Biochemist: The target is an OmpA family protein from a Paracoccaceae bacterium, possibly just one domain, and the binder is a 73-residue minibinder.

Target: MRTETFSDGSTRTFVTRADGVQIVTIRDAFGQVQRRTRIDADGRAVVLIDDTRRFEPIDVTTLPRPTASDLAYRDATNLADLRKVLKAAEARDLGRSFSLNQVREYQEVRDLAPEINLDNITFQTNSAAIQPSEAEQLREIGLLMVDYIAENPREVFLIEGYTDAIGDESYNLLLSDRRAETVALALSEYFGVRGENMVVQGYGERFPLVPTLEAERLNRRVAVRRITGLIQPR

Starting design: MSRALRKARKQVEDMAEGRYEPNYENQNGIAVLYLHMSPEEREELVEFARSKLPEDDFEGLMSVVKLRVKEAQ

Modelled complex:
């Protein structure tokens, strides 16, 4: 991996794989991804993320609300139901696209893509580790992600990490990032999901599945969204 | 002092001191904590935030608080 740093604090990172594929990521001074490009061994470039384009500001009061079907998809576990959730995330007539930063910052934007809750992954308090048997629980979603990426190399999946409200908020933000990273790594190493097609984001304790400030196993979770339809131009 | 109020005050202080970005997501996190508070605790948080935050950040926070309160009704 090679990193270039610019005078405005932005960075450009090059990761070259053994097969000759190169991933180029540009981040701003705060570490937020601005652009991610996959360059094949033959030199062909596929832009996965491009926040340098112009995007209309977000007015949350104008966004469609999640449907009852979208809310029910959170509990999908078998292959057929997972396929339905990922299909439901295909582009709808939204009239716009969103930047990755808008997806990351606005819950109302994220909710336009149905959430898959990975509640079969159980995190111990203060831990981001998963057991090998828990990584196996990722097989069905991992195989579907591989299939989607093989069909469209511009697919982007958001891996979201969460904690319950026990402990320090800033530590919980860090822990939630690590949980999402652990799941993304497991998807990559065990099931072959390409890392460049995943974005990791921790939210700490902020958006609990169960609305409590007490210890809650269901709030110590990771979720997945297929955000391709939100961020790709039509 | 409730846990909601303690957490929210810390986040306001961190925001005022530049350790916590005053973006929509972080304002939303404080607004969710606000919903857990009694009326007296809500007033205390608002006065604390007014005293600590620049005007624009305080107004941003309050717009998100109002949004969450309206949605909860």
């Amino acid at each position: 991996m090679r990193t270039e740093t610019f005078s405005d604090g932005s960075t450009r990172t090059f990761v070259t794989r053994a097969d000759g594929v190169q991933i180029v990521t540009i981040r701003d001074a705060f570490g937020q991804v601005q652009r991610r490009t996959r360059i094949d061994a033959d030199g062909r470039a596929v832009v996965l993320i491009d926040d340098t384009r112009r995007f209309e500001p977000i007015d949350v009061t104008t966004l469609p609300r999640p449907t009852a079907s979208d809310l029910a998809y959170r509990d999908a576990t078998n292959l057929a139901d997972l396929r339905k959730v990922l299909k439901a995330a295909e582009a709808r007539d939204l009239g716009r696209s969103f930047s990755l930063n808008q997806v990351r910052e606005y819950q109302e934007v994220r909710d336009l893509a149905p959430e898959i809750n990975l509640d079969n992954i159980t995190f111990q308090t203060n831990s981001a580790a998963i057991q090998p048997s828990e990584a196996e629980q990722l097989r069905e979603i991992g195989l579907l992600m591989v299939d989607y990426i093989a069909e469209n190399p511009r697919e982007v999946f958001l891996i979201e990490g969460y904690t319950d409200a026990i402990g320090d908020e800033s530590y919980n933000l860090l822990l939630s990032d690590r949980r999402a990273e652990t799941v993304a790594l497991a998807l990559s190493e065990y099931f072959g999901v390409r890392g460049e097609n995943m974005v990791v984001q921790g939210y700490g304790e902020r958006f609990p599945l169960v609305p409590t400030l007490e210890a809650e196993r269901l709030n110590r979770r990771v979720a997945v969204r297929r955000i391709t339809g939100l961020i790709q131009p039509r | 002092m409730s846990r909601a109020l303690r957490k929210a005050r810390k986040q306001v202080e961190d925001m005022a001191e530049g350790r916590y970005e005053p973006n929509y997501e972080n304002q939303n996190g404080i607004a969710v904590l606000y919903l857990h508070m009694s009326p007296e605790e809500r007033e205390e948080l608002v006065e604390f935030a007014r005293s600590k935050l620049p005007e624009d950040d305080f107004e941003g926070l309050m717009s998100v608080v109002k949004l969450r309160v309206k949605e909860a009704q």

Where does it sit?

Structural biologist: On a surface made largely of loops. There the target's acidic E105, E108, D168, E169, E205 and E214 lie alongside its more hydrophobic Y106, Y203, F207 and L213. All the structures and binding effects here come from computation, not measurement.

Biochemist: Take Q11L, in the binder's first helix, where the glutamine rests against the target's E169.

Structural biologist: It is predicted to bind far more weakly, with no reliable placement on the target. In this setting, a polar amide may suit the neighboring carboxylate better than leucine does.

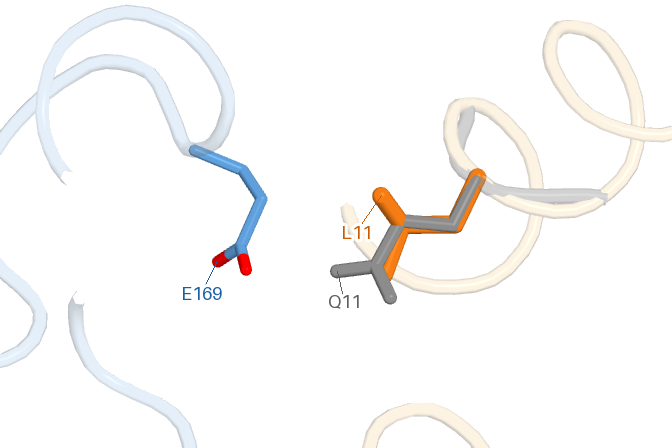
Q11L near target E169, overlaid on the earlier pose, with the old side chain gray, the new one orange and target residues blue. Here and below, any dashes link polar atoms that lie close in one sampled model; some don't hold up in repeat predictions, and the text doesn't count them.

Biochemist: What about Y24K/L67A? Y24, in helix 2, lies against the target's V60, E105, Y106 and E108, hydrogen bonding to both glutamates. L67, in helix 4, grazes V60 and E108.

Structural biologist: The prediction is much weaker binding, without a dependable pose. Losing the ring and shortening the leucine could each cost packing, but their effects can't be separated.

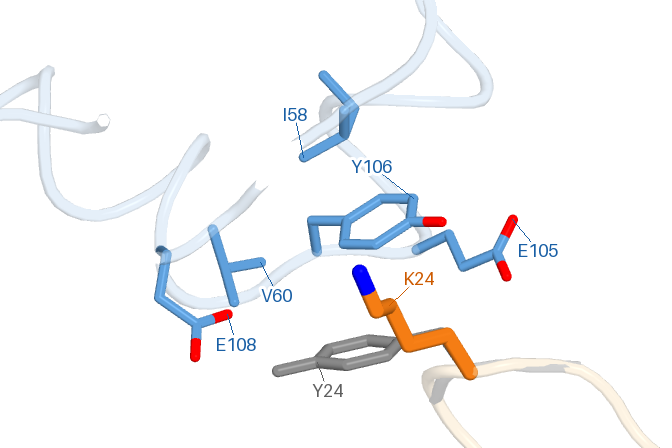
Y24K overlaid on the earlier pose, with target V60, E105, Y106 and E108.

Biochemist: And K7V/R68K? K7, in helix 1, hydrogen bonds to the target backbone at A165 and G167 and forms a salt bridge with E205. R68, in helix 4, pairs with target E108.

Structural biologist: This variant is also predicted to bind far more weakly, and its position is uncertain. Valine has neither lysine's reach nor its charge, though the arginine replacement may contribute too.

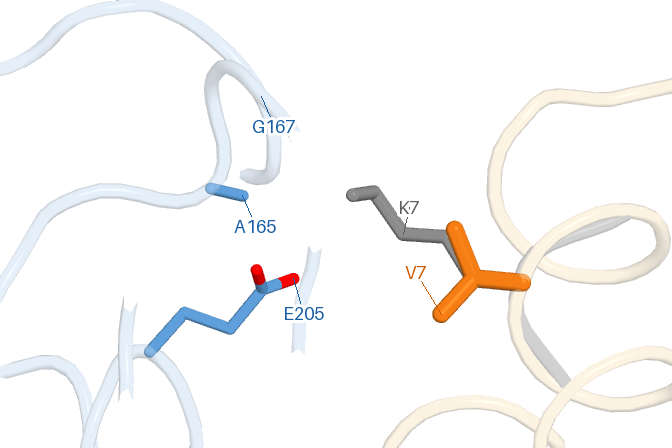
K7V overlaid on the earlier pose, with target A165, G167 and E205.

Biochemist: Y20F/Y24S changes two tyrosines: Y20, in a loop brushing the target's E169, L173 and R206, and Y24 again.

Structural biologist: Predicted binding is much weaker, and no clear pose emerges. One position loses a hydroxyl and the other a whole ring, and either could matter.

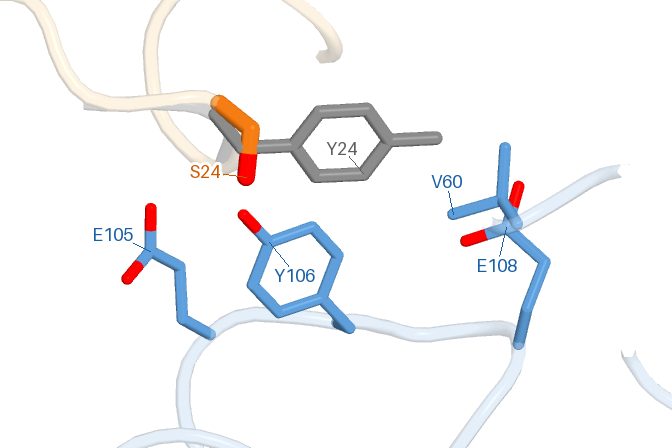
Y24S overlaid on the earlier pose, with target V60, E105, Y106 and E108.

Biochemist: How does K7G/N23E fare? It removes the lysine side chain and changes a loop asparagine that leans on target E105.

Structural biologist: It is predicted to bind far more weakly, with no settled placement. Glycine can't make the lysine's bonds and may loosen the helix, while the new glutamate could repel E105.

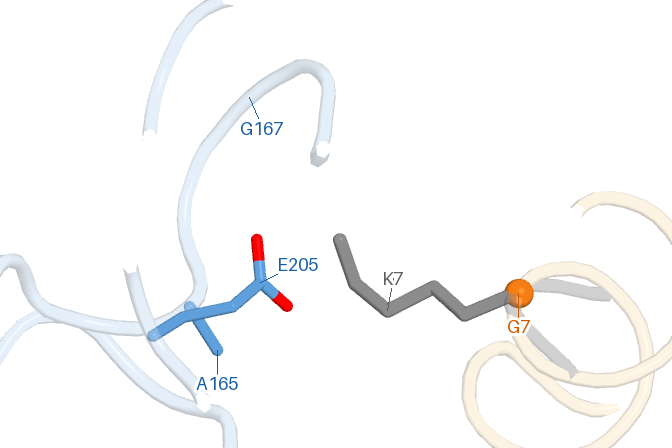
K7G overlaid on the earlier pose, with target A165, G167 and E205.

Biochemist: R3L/K7Y replaces that lysine along with R3, a turn earlier, which bonds to the target's L213 backbone and pairs with E214.

Structural biologist: Again, much weaker binding is expected, and the pose is unresolved. Helix 1 gives up two positive charges facing acidic residues, a plausible cause, though neither replacement is isolated.

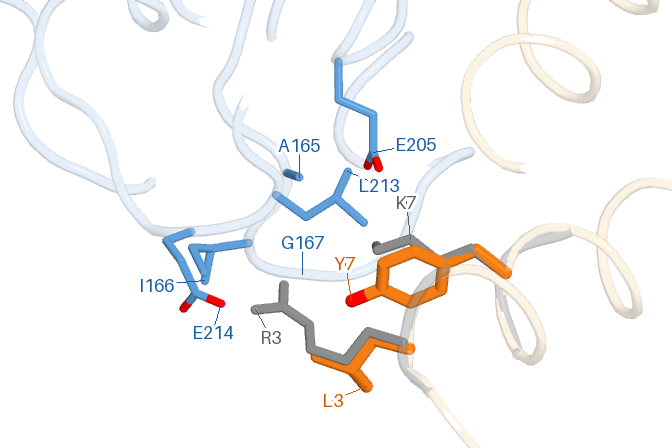
R3L/K7Y overlaid on the earlier pose, with target A165, G167, E205, L213 and E214.

Biochemist: What happens with Y20A/N23D/Y24F/H36N? Y20 skims target E169, N23 and Y24 meet E105, and H36, in helix 2, rests on L213.

Structural biologist: The variant is predicted to bind far more weakly and has no trustworthy pose. It shrinks two side chains, removes a hydroxyl and puts an acid near E105, so no single cause stands out.

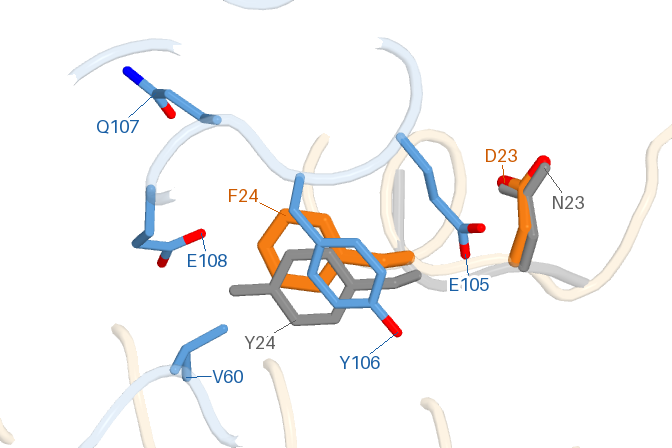
N23D/Y24F overlaid on the earlier pose, with target V60, E105, Y106 and E108.

Biochemist: Consider L67E alone, at the leucine lightly touching the target's V60 and E108.

Structural biologist: Predicted binding weakens sharply, leaving the placement in doubt. A carboxylate probably sits poorly between a hydrophobic valine and another carboxylate.

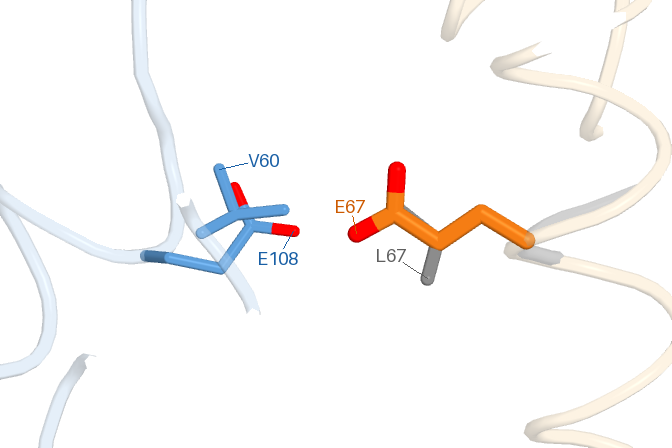
L67E overlaid on the earlier pose, with target V60 and E108.

Biochemist: And L67F, at the same leucine?

Structural biologist: It is predicted to bind about as tightly as the starting design, which remains the current lead. The ring packs against the target's V60 and T61, and binder R3 gains contact with L213. This spot seems to accept a larger hydrophobic group without rewarding it.

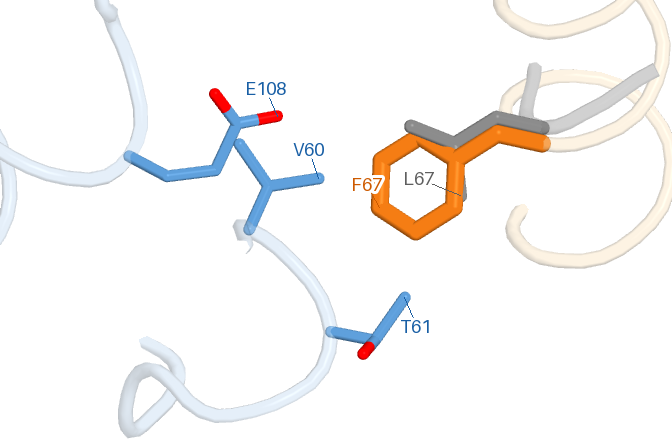
L67F with target V60, T61 and E108.

Biochemist: A4I changes a helix 1 alanine that only just reaches target L213.

Structural biologist: That one is predicted to bind more weakly, a plain drop rather than a drastic one, and its pose is uncertain. A bulky, branched side chain may crowd the helix's approach.

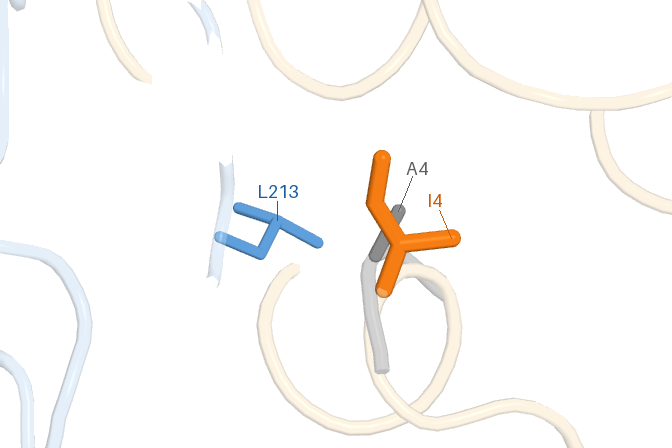
A4I with target L213.

Biochemist: What of K7M/Q11L, at the lysine paired with target E205 and the glutamine beside E169?

Structural biologist: Far weaker binding is predicted, with no convincing placement. Methionine keeps the length but loses the charge. However, Q11L did comparable damage alone, so this says little about K7M.

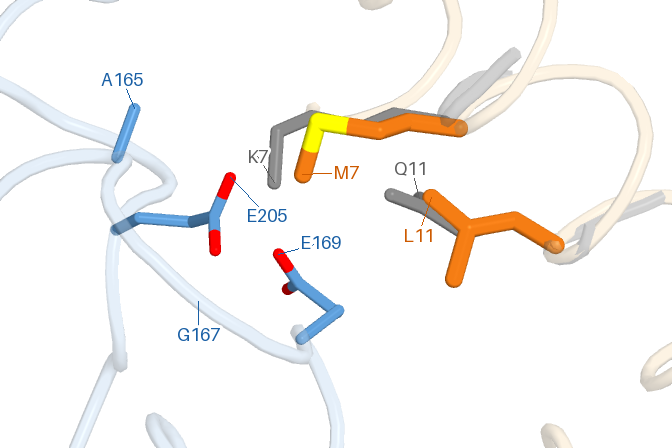
K7M/Q11L overlaid on the earlier pose, with target A165, G167, E169 and E205.

Biochemist: E25M is in helix 2. The glutamate lies against the target's E105, Y203, R206 and F207 and forms a salt bridge with R110.

Structural biologist: It is predicted to bind far more tightly and becomes the current lead. Methionine keeps those four neighbors but loses the salt bridge. Elsewhere, binder N28 gains a hydrogen bond to the target's R206 backbone, V32 meets P208 and R3 meets L213, while K7 loses its packing against A165. A flexible, uncharged chain probably suits the two aromatic rings better than a carboxylate does, and it avoids repelling E105.

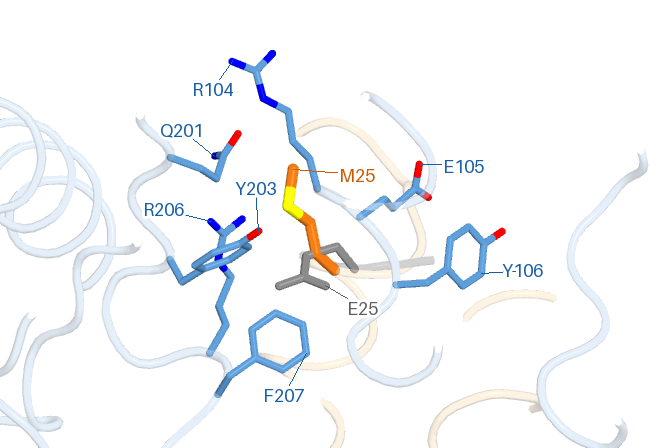
E25M with target E105, Y203, R206 and F207.

Biochemist: On that background, what does E21R/L33A do? E21, in the loop, hardly touches target F30, and L33, in helix 2, rests on L213.

Structural biologist: Tighter binding is predicted, so both replacements enter the current lead. R21 forms a salt bridge with the target's D28 and lies against F30, while A33 makes no lasting contact. Binder K7 regains packing on A165 and K10 bonds to S170, though M25 loses contact with R206. The charge reversal near D28 is an appealing explanation, but the two replacements aren't tested apart.

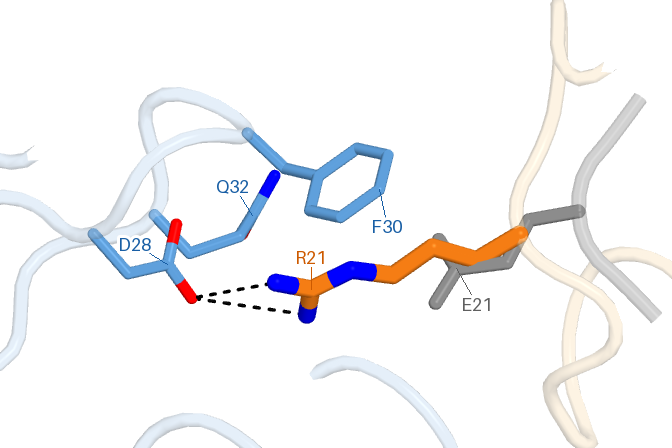
E21R with target D28, F30 and Q32.

Biochemist: Then there is Q11L/D14N/Y24R/I30V. Q11 touches target E169, and D14, also in helix 1, grazes S170. Y24 covers V60, E105, Y106 and E108, while I30, in helix 2, has no stable target contact.

Structural biologist: This combination is predicted to bind more tightly, and all four are carried forward. R24 gives up the target's V60 but stays against E105 and Y106 and forms a salt bridge with E108. L11 rests on E169, N14 skims E169 and S170, and V30 stays off the interface. Binder Y20 gains packing on E169, while K10 loses its bond to S170.

Removing a negative charge and adding a positive one probably suits this acidic surface. Notice that Q11L, damaging alone in the starting design, is accommodated here, and that position 24 can do without tyrosine. Context matters.

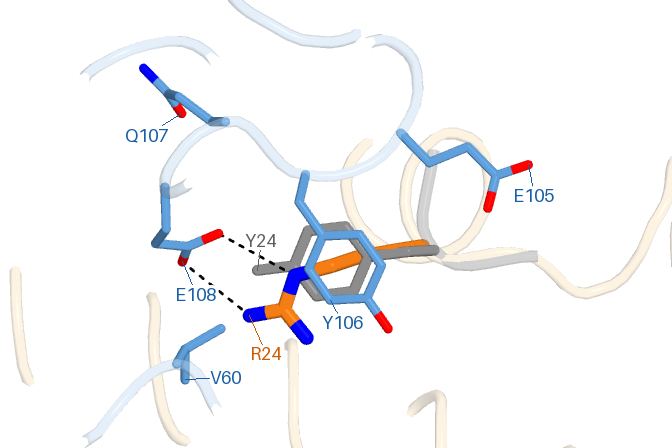
Y24R with target V60, E105, Y106 and E108.

Biochemist: What does N14D do, restoring aspartate where the asparagine brushes the target's E169 and S170?

Structural biologist: It is predicted to bind far more weakly. D14 grazes only S170. Binder K10 loses its salt bridge with target D168, and Y20 loses both its hydrogen bond and its packing with E169, although R24 and M25 gain backbone bonds to E105. This isolates position 14 in the current lead: its charge probably repels the D168 and E169 pair, even with little direct contact.

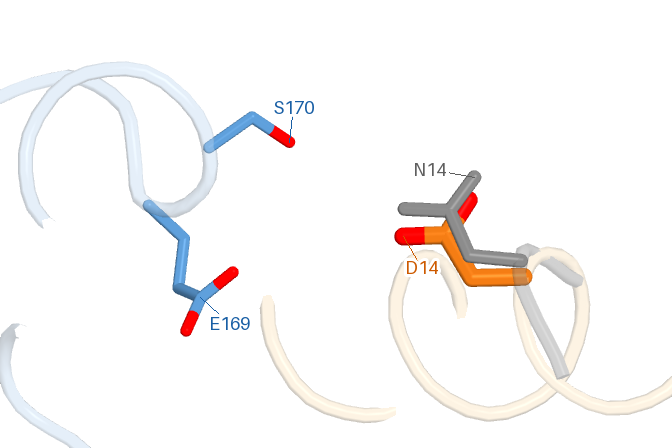
N14D with target E169 and S170.

Biochemist: And R21N/R24N? R21 engages the target's D28 and F30, and R24 engages E105, Y106 and E108.

Structural biologist: Much weaker binding is predicted. N21 only skims F30 and E105, while N24 stays against E105 and Y106, with a backbone hydrogen bond to E105. Both salt bridges disappear, and binder Y20 loses its hold on target E169 and S170. The arginines' charge and reach probably matter, though their separate shares are unknown.

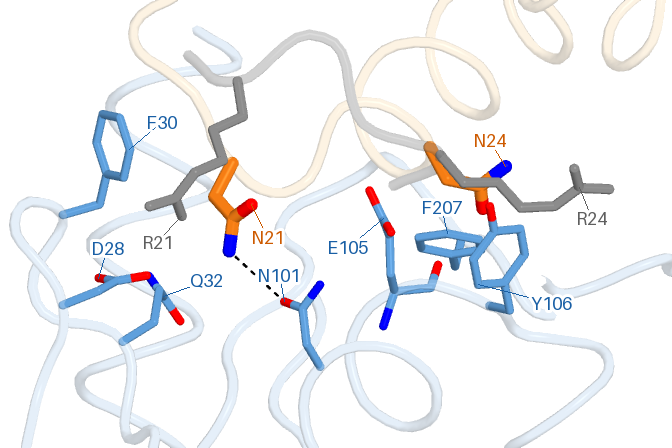
R21N/R24N with target D28, F30, E105 and Y106.

Biochemist: Which design comes out best overall?

Structural biologist: The one carrying Q11L/D14N/E21R/Y24R/E25M/I30V/L33A. It is predicted to bind far more tightly than the start, with a confidently modelled interface.

Final design: MSRALRKARKLVENMAEGRYRPNRMNQNGVAVAYLHMSPEEREELVEFARSKLPEDDFEGLMSVVKLRVKEAQ

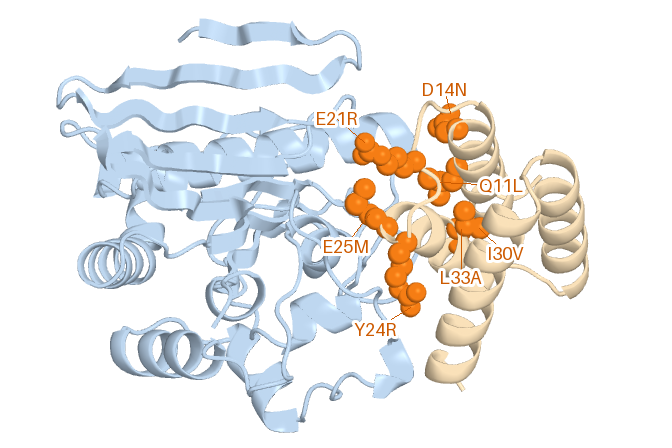
The whole final complex, with the target pale blue, the binder pale orange and side chains differing from the start as orange spheres.

Biochemist: So what does this target want from a binder?

Structural biologist: The predictions favor long, positive side chains facing its acidic residues: binder R3 with target E214, K7 with E205 and the nearby backbone, K10 with D168, R21 with D28, and R24 and R68 with E108. That is a collective pattern, since none was changed alone.

The clearest individual preferences are methionine over glutamate at binder position 25, against the target's Y203 and F207, and neutral asparagine over aspartate at 14. Around them, binder Y20 hydrogen bonds to target E169 and S170, N23 to E105, and N26 and N28 to R206, while V32 and H36 pack against P208 and L213.

The predictions favor keeping binder position 4 small and 67 hydrophobic, and leucine at 11 depends on its context. Above all, they argue against stripping away the positive charges or placing acids at binder positions 14, 25 and 67, close to the target's own carboxylates.